An antibody Fv against a Morganella morganii restriction endonuclease

A tyrosine on one strand of the target lay against aromatic side chains from both antibody chains, with arginines close by along the same strand. The target was a type II restriction endonuclease from Morganella morganii, possibly just one domain of it. All structures and outcomes here were computed, not measured.

Target sequence: MRDALKLSSACIKSLSAVEAVPDRSNQHELNGVAQLRDILGNDKKSFVVNFSIRGKDGYTQSNVTWYDARKEHPTRTEYRLYFRTNDVMSQAKEGSTLIFGLDSKNNFWAELII

Starting Fv: VH: QVQLVQSGAEVKKPGSSVKVSCKASGYTFGDIIIHWVRQAPGQGLEWMGWIFLSRGLTQYNEKFKGRVTITADKSTSTAYMELSSLRSEDTAVYYCAREKDFRYYWGQGTTVTVSS VL: DIQMTQSPSSLSASVGDRVTITCKASQNINYFLAWYQQKPGKAPKSLISSADDLASGVPSRFSGSGSGTDFTLTISSLQPEDFATYFCQQYKGYPPTFGQGTKVEIK

Folding the sequences together gives this model.
Amino acid sequence: MRDALKLSSACIKSLSAVEAVPDRSNQHELNGVAQLRDILGNDKKSFVVNFSIRGKDGYTQSNVTWYDARKEHPTRTEYRLYFRTNDVMSQAKEGSTLIFGLDSKNNFWAELII
Amino acid sequence: QVQLVQSGAEVKKPGSSVKVSCKASGYTFGDIIIHWVRQAPGQGLEWMGWIFLSRGLTQYNEKFKGRVTITADKSTSTAYMELSSLRSEDTAVYYCAREKDFRYYWGQGTTVTVSS
Amino acid sequence: DIQMTQSPSSLSASVGDRVTITCKASQNINYFLAWYQQKPGKAPKSLISSADDLASGVPSRFSGSGSGTDFTLTISSLQPEDFATYFCQQYKGYPPTFGQGTKVEIK
Repeated sequence: MRDALKLSSACIKSLSAVEAVPDRSNQHELNGVAQLRDILGNDKKSFVVNFSIRGKDGYTQSNVTWYDARKEHPTRTEYRLYFRTNDVMSQAKEGSTLIFGLDSKNNFWAELII
Repeated sequence: QVQLVQSGAEVKKPGSSVKVSCKASGYTFGDIIIHWVRQAPGQGLEWMGWIFLSRGLTQYNEKFKGRVTITADKSTSTAYMELSSLRSEDTAVYYCAREKDFRYYWGQGTTVTVSS
Repeated sequence: DIQMTQSPSSLSASVGDRVTITCKASQNINYFLAWYQQKPGKAPKSLISSADDLASGVPSRFSGSGSGTDFTLTISSLQPEDFATYFCQQYKGYPPTFGQGTKVEIK
């Protein structure tokens, strides 16, 4: 049923090896996402994200934390997304594309292209 | 609502092994991370390892290197923790916990007593 | 391993008191700290994740704060059902590690 999602304010990211397949944990920590600040703001927050394989039916939900990893630094910021692996992200590889964006109802999506 | 039901209490001799089960009910198998955590009498909590059920991925605390094995049976939605070469210091309550988004939802605990 | 040190190890308080428990990590764990409540003979119960994110169904009198190495759990007005042992846990690094606990007792 589901056509490819039409996502507004999309952020497209190519995953590094450690972002895709963390060696020693079941968690993902993504950097290079500063453009999401226009949607998420400056404050640490946790929110639900719908994770899917782009073009396939179905999704899973995970709580994602947005935070500044350099909060204590007087002039620099480094925003990251942090979340536990799930059935979608456990399929990610180095070089996989992840698309973040909002659907027409302002639900946050993370779509993996494999 | 996921409920975790663990196997019953066990009394074991030093040098033997124990295998504790943790059955998830009221849930479709999938995106489940199960942790094993123990608590010796009057003591704090000690993480032993985890399993991601859908992929069979595991990670263990190096403190238990070679003694702990965590497995799962997808057909029964059951995780297992086996601890070998038991010592009296292994006397504890053993918990399984389902994790969702860094929050644990605990089983009732399984008391393992190691005595000669 | 990342060590988690709680203070105090125990305290006595009355119903209605404001209670503060601290947790210090041996290295930077950003916001990746959880708080648990455990009553005697029971499994622990999640209260807070990500330093300040209250779990569903947990009363609003519970709050968390902190980042980096120093974290605080606050109970704004202690209730009879809050007498328990409280643990912090870091999940930034492996193995995840717990504080030694803080027992909150009736004065």

Numbering runs sequentially along each chain. Binder residues are marked HC (heavy chain) or LC (light chain), and unmarked residues belong to the target.

The first mutant combined LC Y91S and LC Y94S in CDR-L3. LC Tyr91 had rested on Tyr82 and made a backbone hydrogen bond to it, while LC Tyr94 touched Ser25 and hydrogen-bonded to Asn26. Versus the starting design, this was predicted to be about as good a binder, and it was not kept. LC Ser91 only grazed Gln27 and Arg84, but LC Ser94 lay against Arg24 and bonded to its backbone, perhaps offsetting the lost rings.

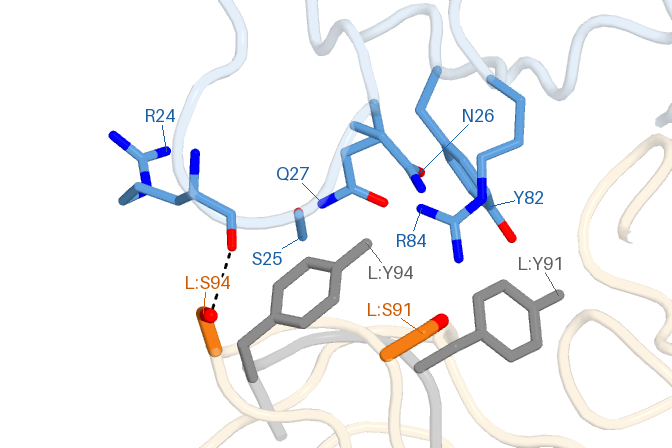
LC Y91S and LC Y94S are shown with old side chains gray, new ones orange, and target residues, including Arg24, Asn26 and Tyr82, blue. The close-ups each come from a single predicted structure, whose polar contacts are dashed; the discussion ignores those that don't recur across predictions.

LC K92R changed a CDR-L3 lysine that formed a salt bridge with Glu29, made a backbone hydrogen bond to Gln27 and sat near Arg80. Relative to the starting design, it gave a better predicted binder and became the best design so far. The arginine kept the salt bridge and the like-charged neighbour, without the Gln27 bond. Its longer reach and broader spread of hydrogen-bond donors may have suited Glu29 better.

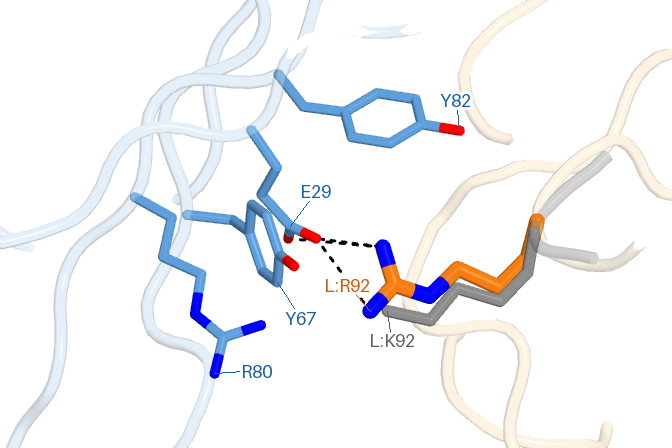
LC K92R is shown with Glu29, Tyr67, Arg80 and Tyr82.

HC D101H came together with LC Y31H. The CDR-H3 aspartate had touched Asn63, and the CDR-L1 tyrosine had lain against Lys44 and Tyr67 while hydrogen-bonding to Lys71. Were the pair adopted, the target would be expected to be held far more weakly, so it was dropped. The mutant could not be placed reliably on the target, leaving no contacts to explain the loss or apportion blame.

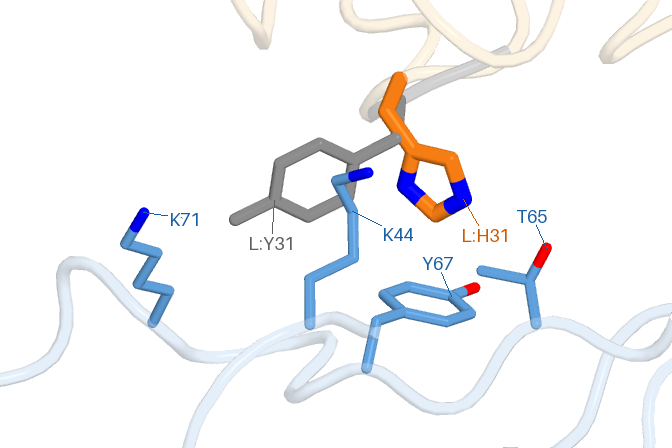
LC Y31H is shown with Lys44, Thr65, Tyr67 and Lys71.

LC Y91V and LC R92H replaced the ring on Tyr82 and the arginine paired with Glu29. Their computed effect was to weaken binding compared with the best design so far, and neither was kept. Both new residues made only glancing contact, and neighbouring contacts with Arg24, Ser25 and Thr65 disappeared. The missing salt bridge was a plausible cause, though the mutations were not separated.

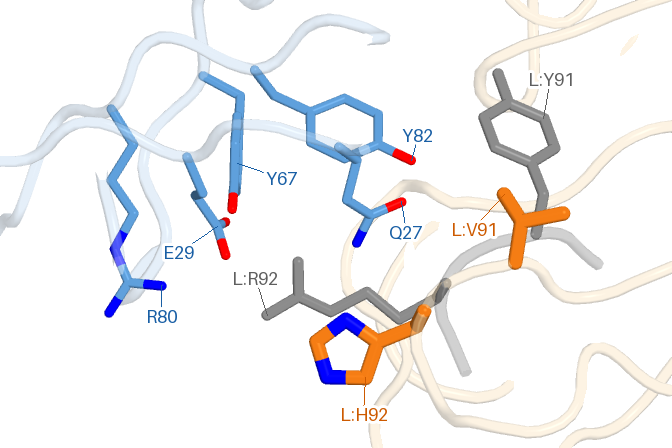
LC Y91V and LC R92H are shown with Gln27, Glu29 and Tyr82.

LC F32Q altered a CDR-L1 ring that lay against Thr65, Tyr67 and Tyr82. Placed in the best design so far, it seemed inconsequential for predicted binding and was set aside. Glutamine retained only the Tyr82 contact, but LC Asn30 gained a hydrogen bond to Tyr67, which may have compensated.

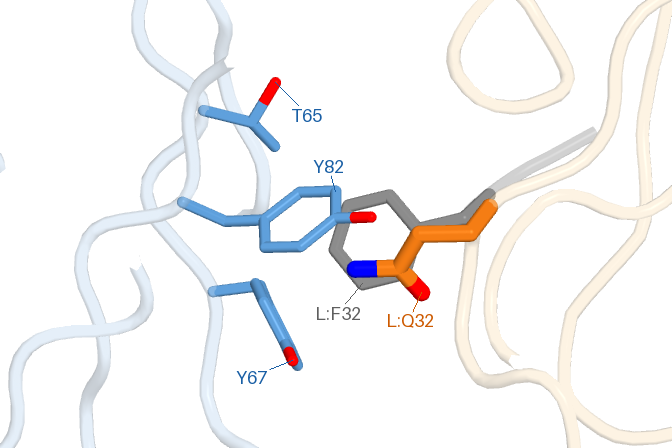
LC F32Q is shown with Thr65, Tyr67 and Tyr82.

LC N30Y enlarged a CDR-L1 residue that touched Tyr67. Versus the best design so far, the mutant was modelled as a roughly equal binder and was not retained. The tyrosine reached Ala69 as well as Tyr67, apparently too little extra surface to matter by itself.

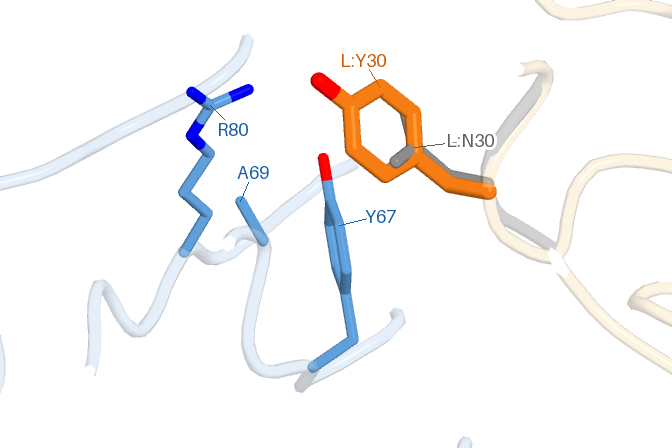
LC N30Y is shown with Tyr67, Ala69 and Arg80.

HC D31S shortened a CDR-H1 aspartate that hydrogen-bonded to Thr60 and touched Asn86 and the like-charged Asp87. Relative to the best design so far, predicted binding was about equivalent, and the aspartate stayed. Serine merely brushed Asp87, so relief from repulsion may have balanced the lost contacts.

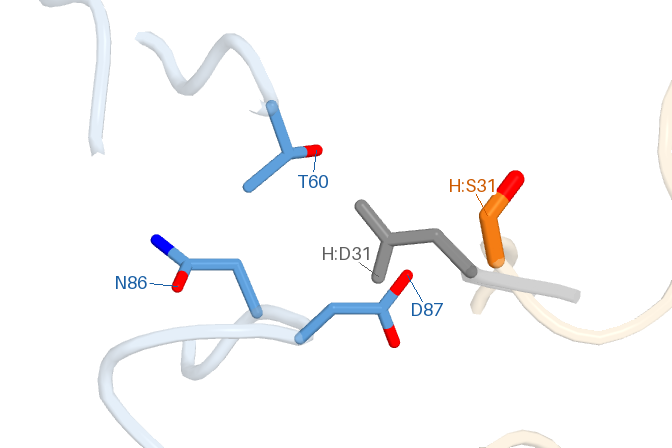
HC D31S is shown with Thr60, Asn86 and Asp87.

HC D101E lengthened the CDR-H3 acid beside Asn63. With this mutation, the target was expected to be held about as tightly, and it was not adopted. Glutamate preserved both the charge and the Asn63 contact, which probably explained the tie. A new hydrogen bond from LC Tyr94 to Arg84 brought no evident gain.

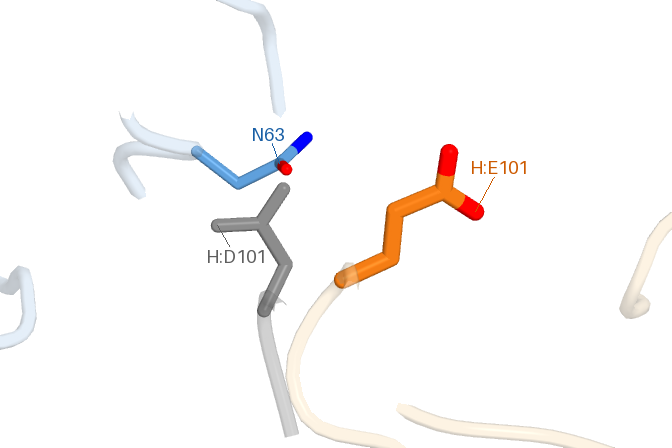
HC D101E is shown beside Asn63, with the old binder laid onto the new pose.

LC R92E reversed the charge of the residue bridging to Glu29 near Arg80. The modelled effect was weaker engagement than in the best design so far, so arginine remained. The salt bridge gave way to an acid facing an acid, and LC Phe32 lost touch with Thr65. Glu29, more than Arg80, appeared to set this position's preference.

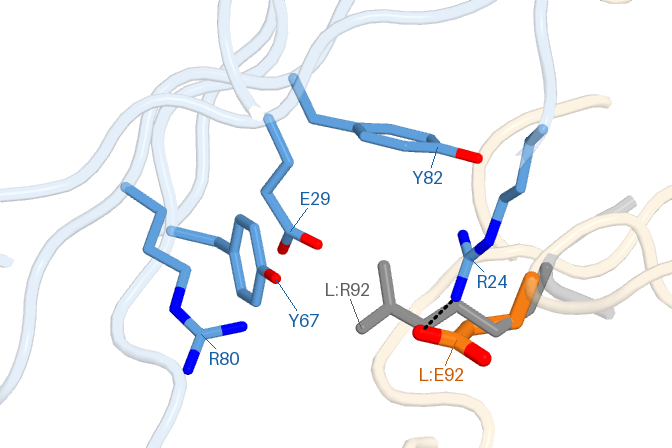
LC R92E is shown with Glu29, Arg80 and Tyr82.

HC G30F was paired with LC Y91R. The CDR-H1 glycine had scarcely reached Asp87, whereas the tyrosine rested on Tyr82. In the best design so far, the pair seemed strongly unfavorable to predicted binding and was discarded. HC Phe30 found no stable partner, and LC Arg91 made backbone hydrogen bonds to Gln27 and Tyr82 without the ring's packing. The binder shifted, losing hydrogen bonds to Arg24 and Lys71. Either added bulk at the glycine or positive charge near the target's arginines could have been responsible.

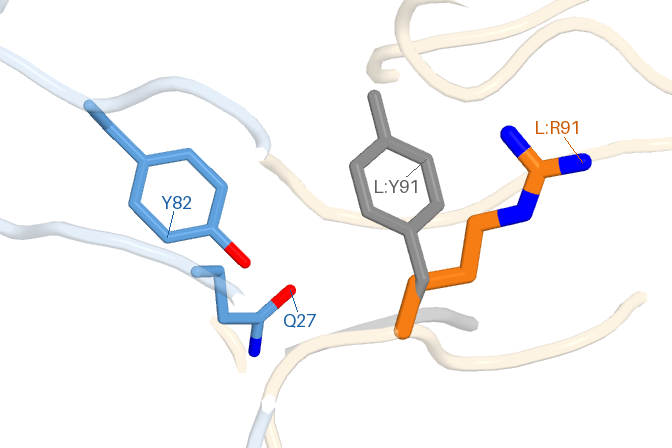
LC Y91R is shown with Gln27 and Tyr82.

HC L57W replaced a CDR-H2 leucine that had no consistent contact with the target. Versus the best design so far, the mutant was predicted to be the stronger binder, and it was carried forward. The indole settled against Pro22 and Ser90, and HC Trp50 gained contact with Arg84, although HC Arg55 lost a bond to the Asp87 backbone. The larger ring probably spanned a gap that leucine could not.

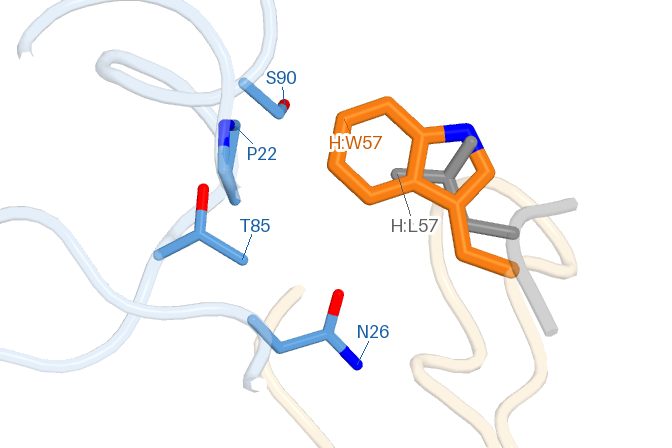
HC L57W is shown with Pro22, Asn26, Thr85 and Ser90.

HC F52H changed the CDR-H2 ring that covered Thr85, Asn86 and Ser90. Relative to the best design so far, it made a poorer predicted binder and was rejected. Histidine only skimmed Asn26, and HC Asp31 lost its hydrogen bonds to Thr60 and the Asp87 backbone. Despite gains elsewhere, the smaller, more polar ring seemed unable to replace phenylalanine's packing.

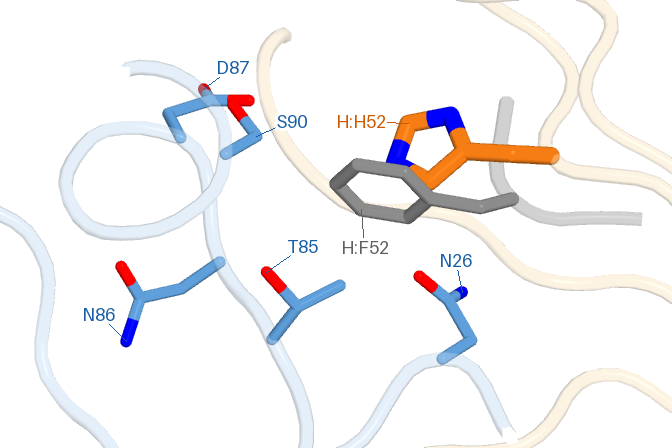
HC F52H is shown with Asn26, Thr85, Asn86 and Ser90.

HC I33Q put an amide where a CDR-H1 isoleucine leaned on Arg84. Had it been adopted, the target would have been held about equally tightly by prediction, so isoleucine stayed. Glutamine hydrogen-bonded to Asn26 and the Thr85 backbone, while HC Trp57 lost Pro22. This looked like an even exchange of packing for polar contacts.

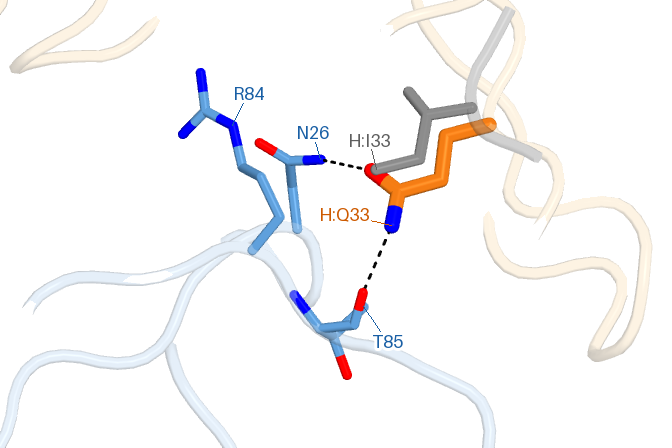
HC I33Q is shown with Asn26, Arg84 and Thr85.

LC R92Y removed the positive charge paired with Glu29 and close to Arg80. Its computed effect left binding comparable to the best design so far, and it was not kept. Tyrosine hydrogen-bonded to both Glu29 and Arg80, lay against Glu29 and Tyr82, and made a backbone bond to Gln27. A long neutral donor could apparently stand in for the salt bridge.

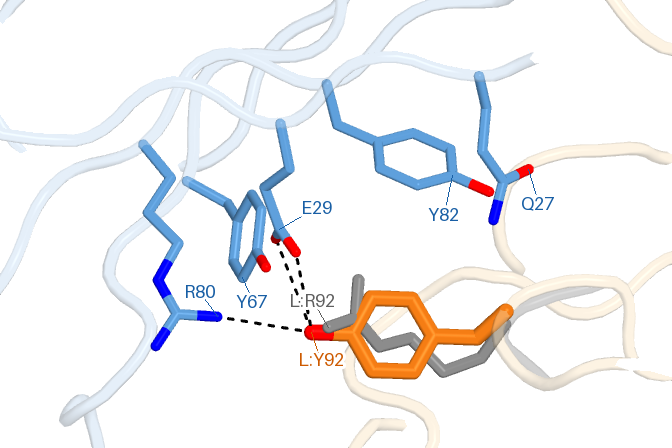
LC R92Y is shown with Gln27, Glu29, Arg80 and Tyr82.

HC D31N neutralized the aspartate that bonded to Thr60 and the Asp87 backbone and touched Asn86. In the best design so far, it appeared to make little difference to predicted binding and was left out. Asparagine kept those contacts without the like charge, suggesting that repulsion from Asp87 had cost little. Given the serine result, the contacts themselves were probably of modest value too.

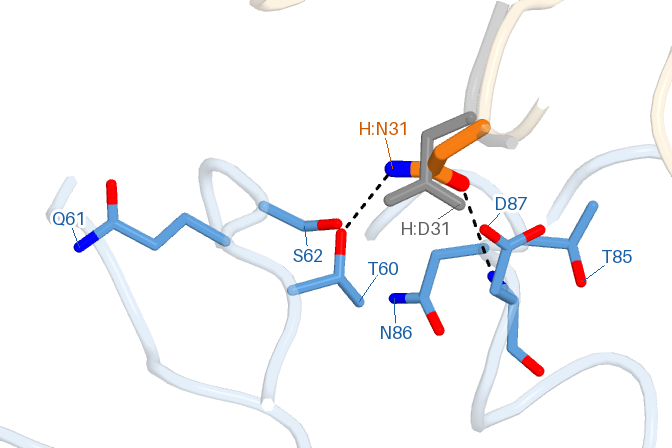
HC D31N is shown with Thr60, Asn86 and Asp87.

LC N30Y returned alongside LC S50D. The asparagine had touched Tyr67, and the CDR-L2 serine had made a backbone hydrogen bond to Lys44. Versus the best design so far, this mutant was predicted to bind more strongly, and both mutations were kept. LC Tyr30 covered Tyr67 and Ala69, while LC Asp50 retained the Lys44 bond and added one to Thr65. Elsewhere, LC Arg92 gained a backbone bond to Gln27 and LC Asp53 lost its bond to Ser46. The earlier tie for LC N30Y hinted that the aspartate or the combination mattered, but LC S50D was never tried alone.

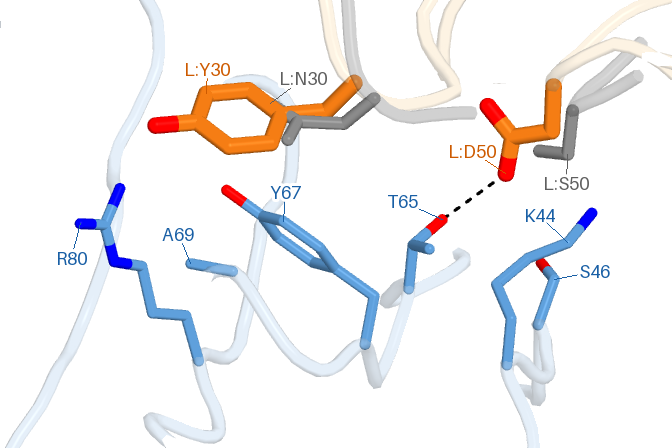
LC N30Y and LC S50D are shown with Lys44, Thr65, Tyr67 and Ala69.

The best design overall carried HC L57W, LC N30Y, LC S50D and LC K92R. It was predicted to bind far better than the start, with a confidently modelled interface.

Final Fv: VH: QVQLVQSGAEVKKPGSSVKVSCKASGYTFGDIIIHWVRQAPGQGLEWMGWIFLSRGWTQYNEKFKGRVTITADKSTSTAYMELSSLRSEDTAVYYCAREKDFRYYWGQGTTVTVSS VL: DIQMTQSPSSLSASVGDRVTITCKASQNIYYFLAWYQQKPGKAPKSLISDADDLASGVPSRFSGSGSGTDFTLTISSLQPEDFATYFCQQYRGYPPTFGQGTKVEIK

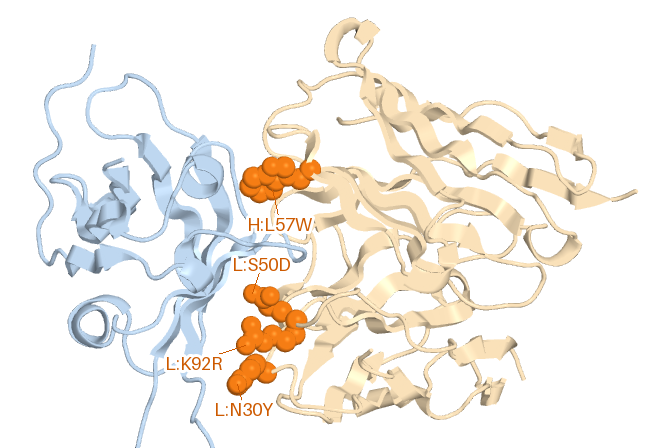
The final complex is shown with the target pale blue, the binder pale orange, and side chains that differ from the start as orange spheres.

The predictions favored aromatic packing flanked by complementary charges. In CDR-H2, that meant HC Phe52 over Thr85, Asn86 and Ser90, and a large ring at HC 57 reaching Pro22. LC 92 did best with a long hydrogen-bond donor for Glu29, either arginine or tyrosine, and LC Tyr30 and LC Asp50 were favored as a pair. HC Phe102 on Tyr82, HC Glu99 opposite Arg84, and LC Asp52 and LC Asp53 at Lys44 also formed the modelled interface, though none was varied. HC 31, HC 33 and LC 32 tolerated the polar replacements tried. The predictions argued against an acid at LC 92 and histidine at HC 52, and against the combinations HC D101H with LC Y31H, LC Y91V with LC R92H, and HC G30F with LC Y91R.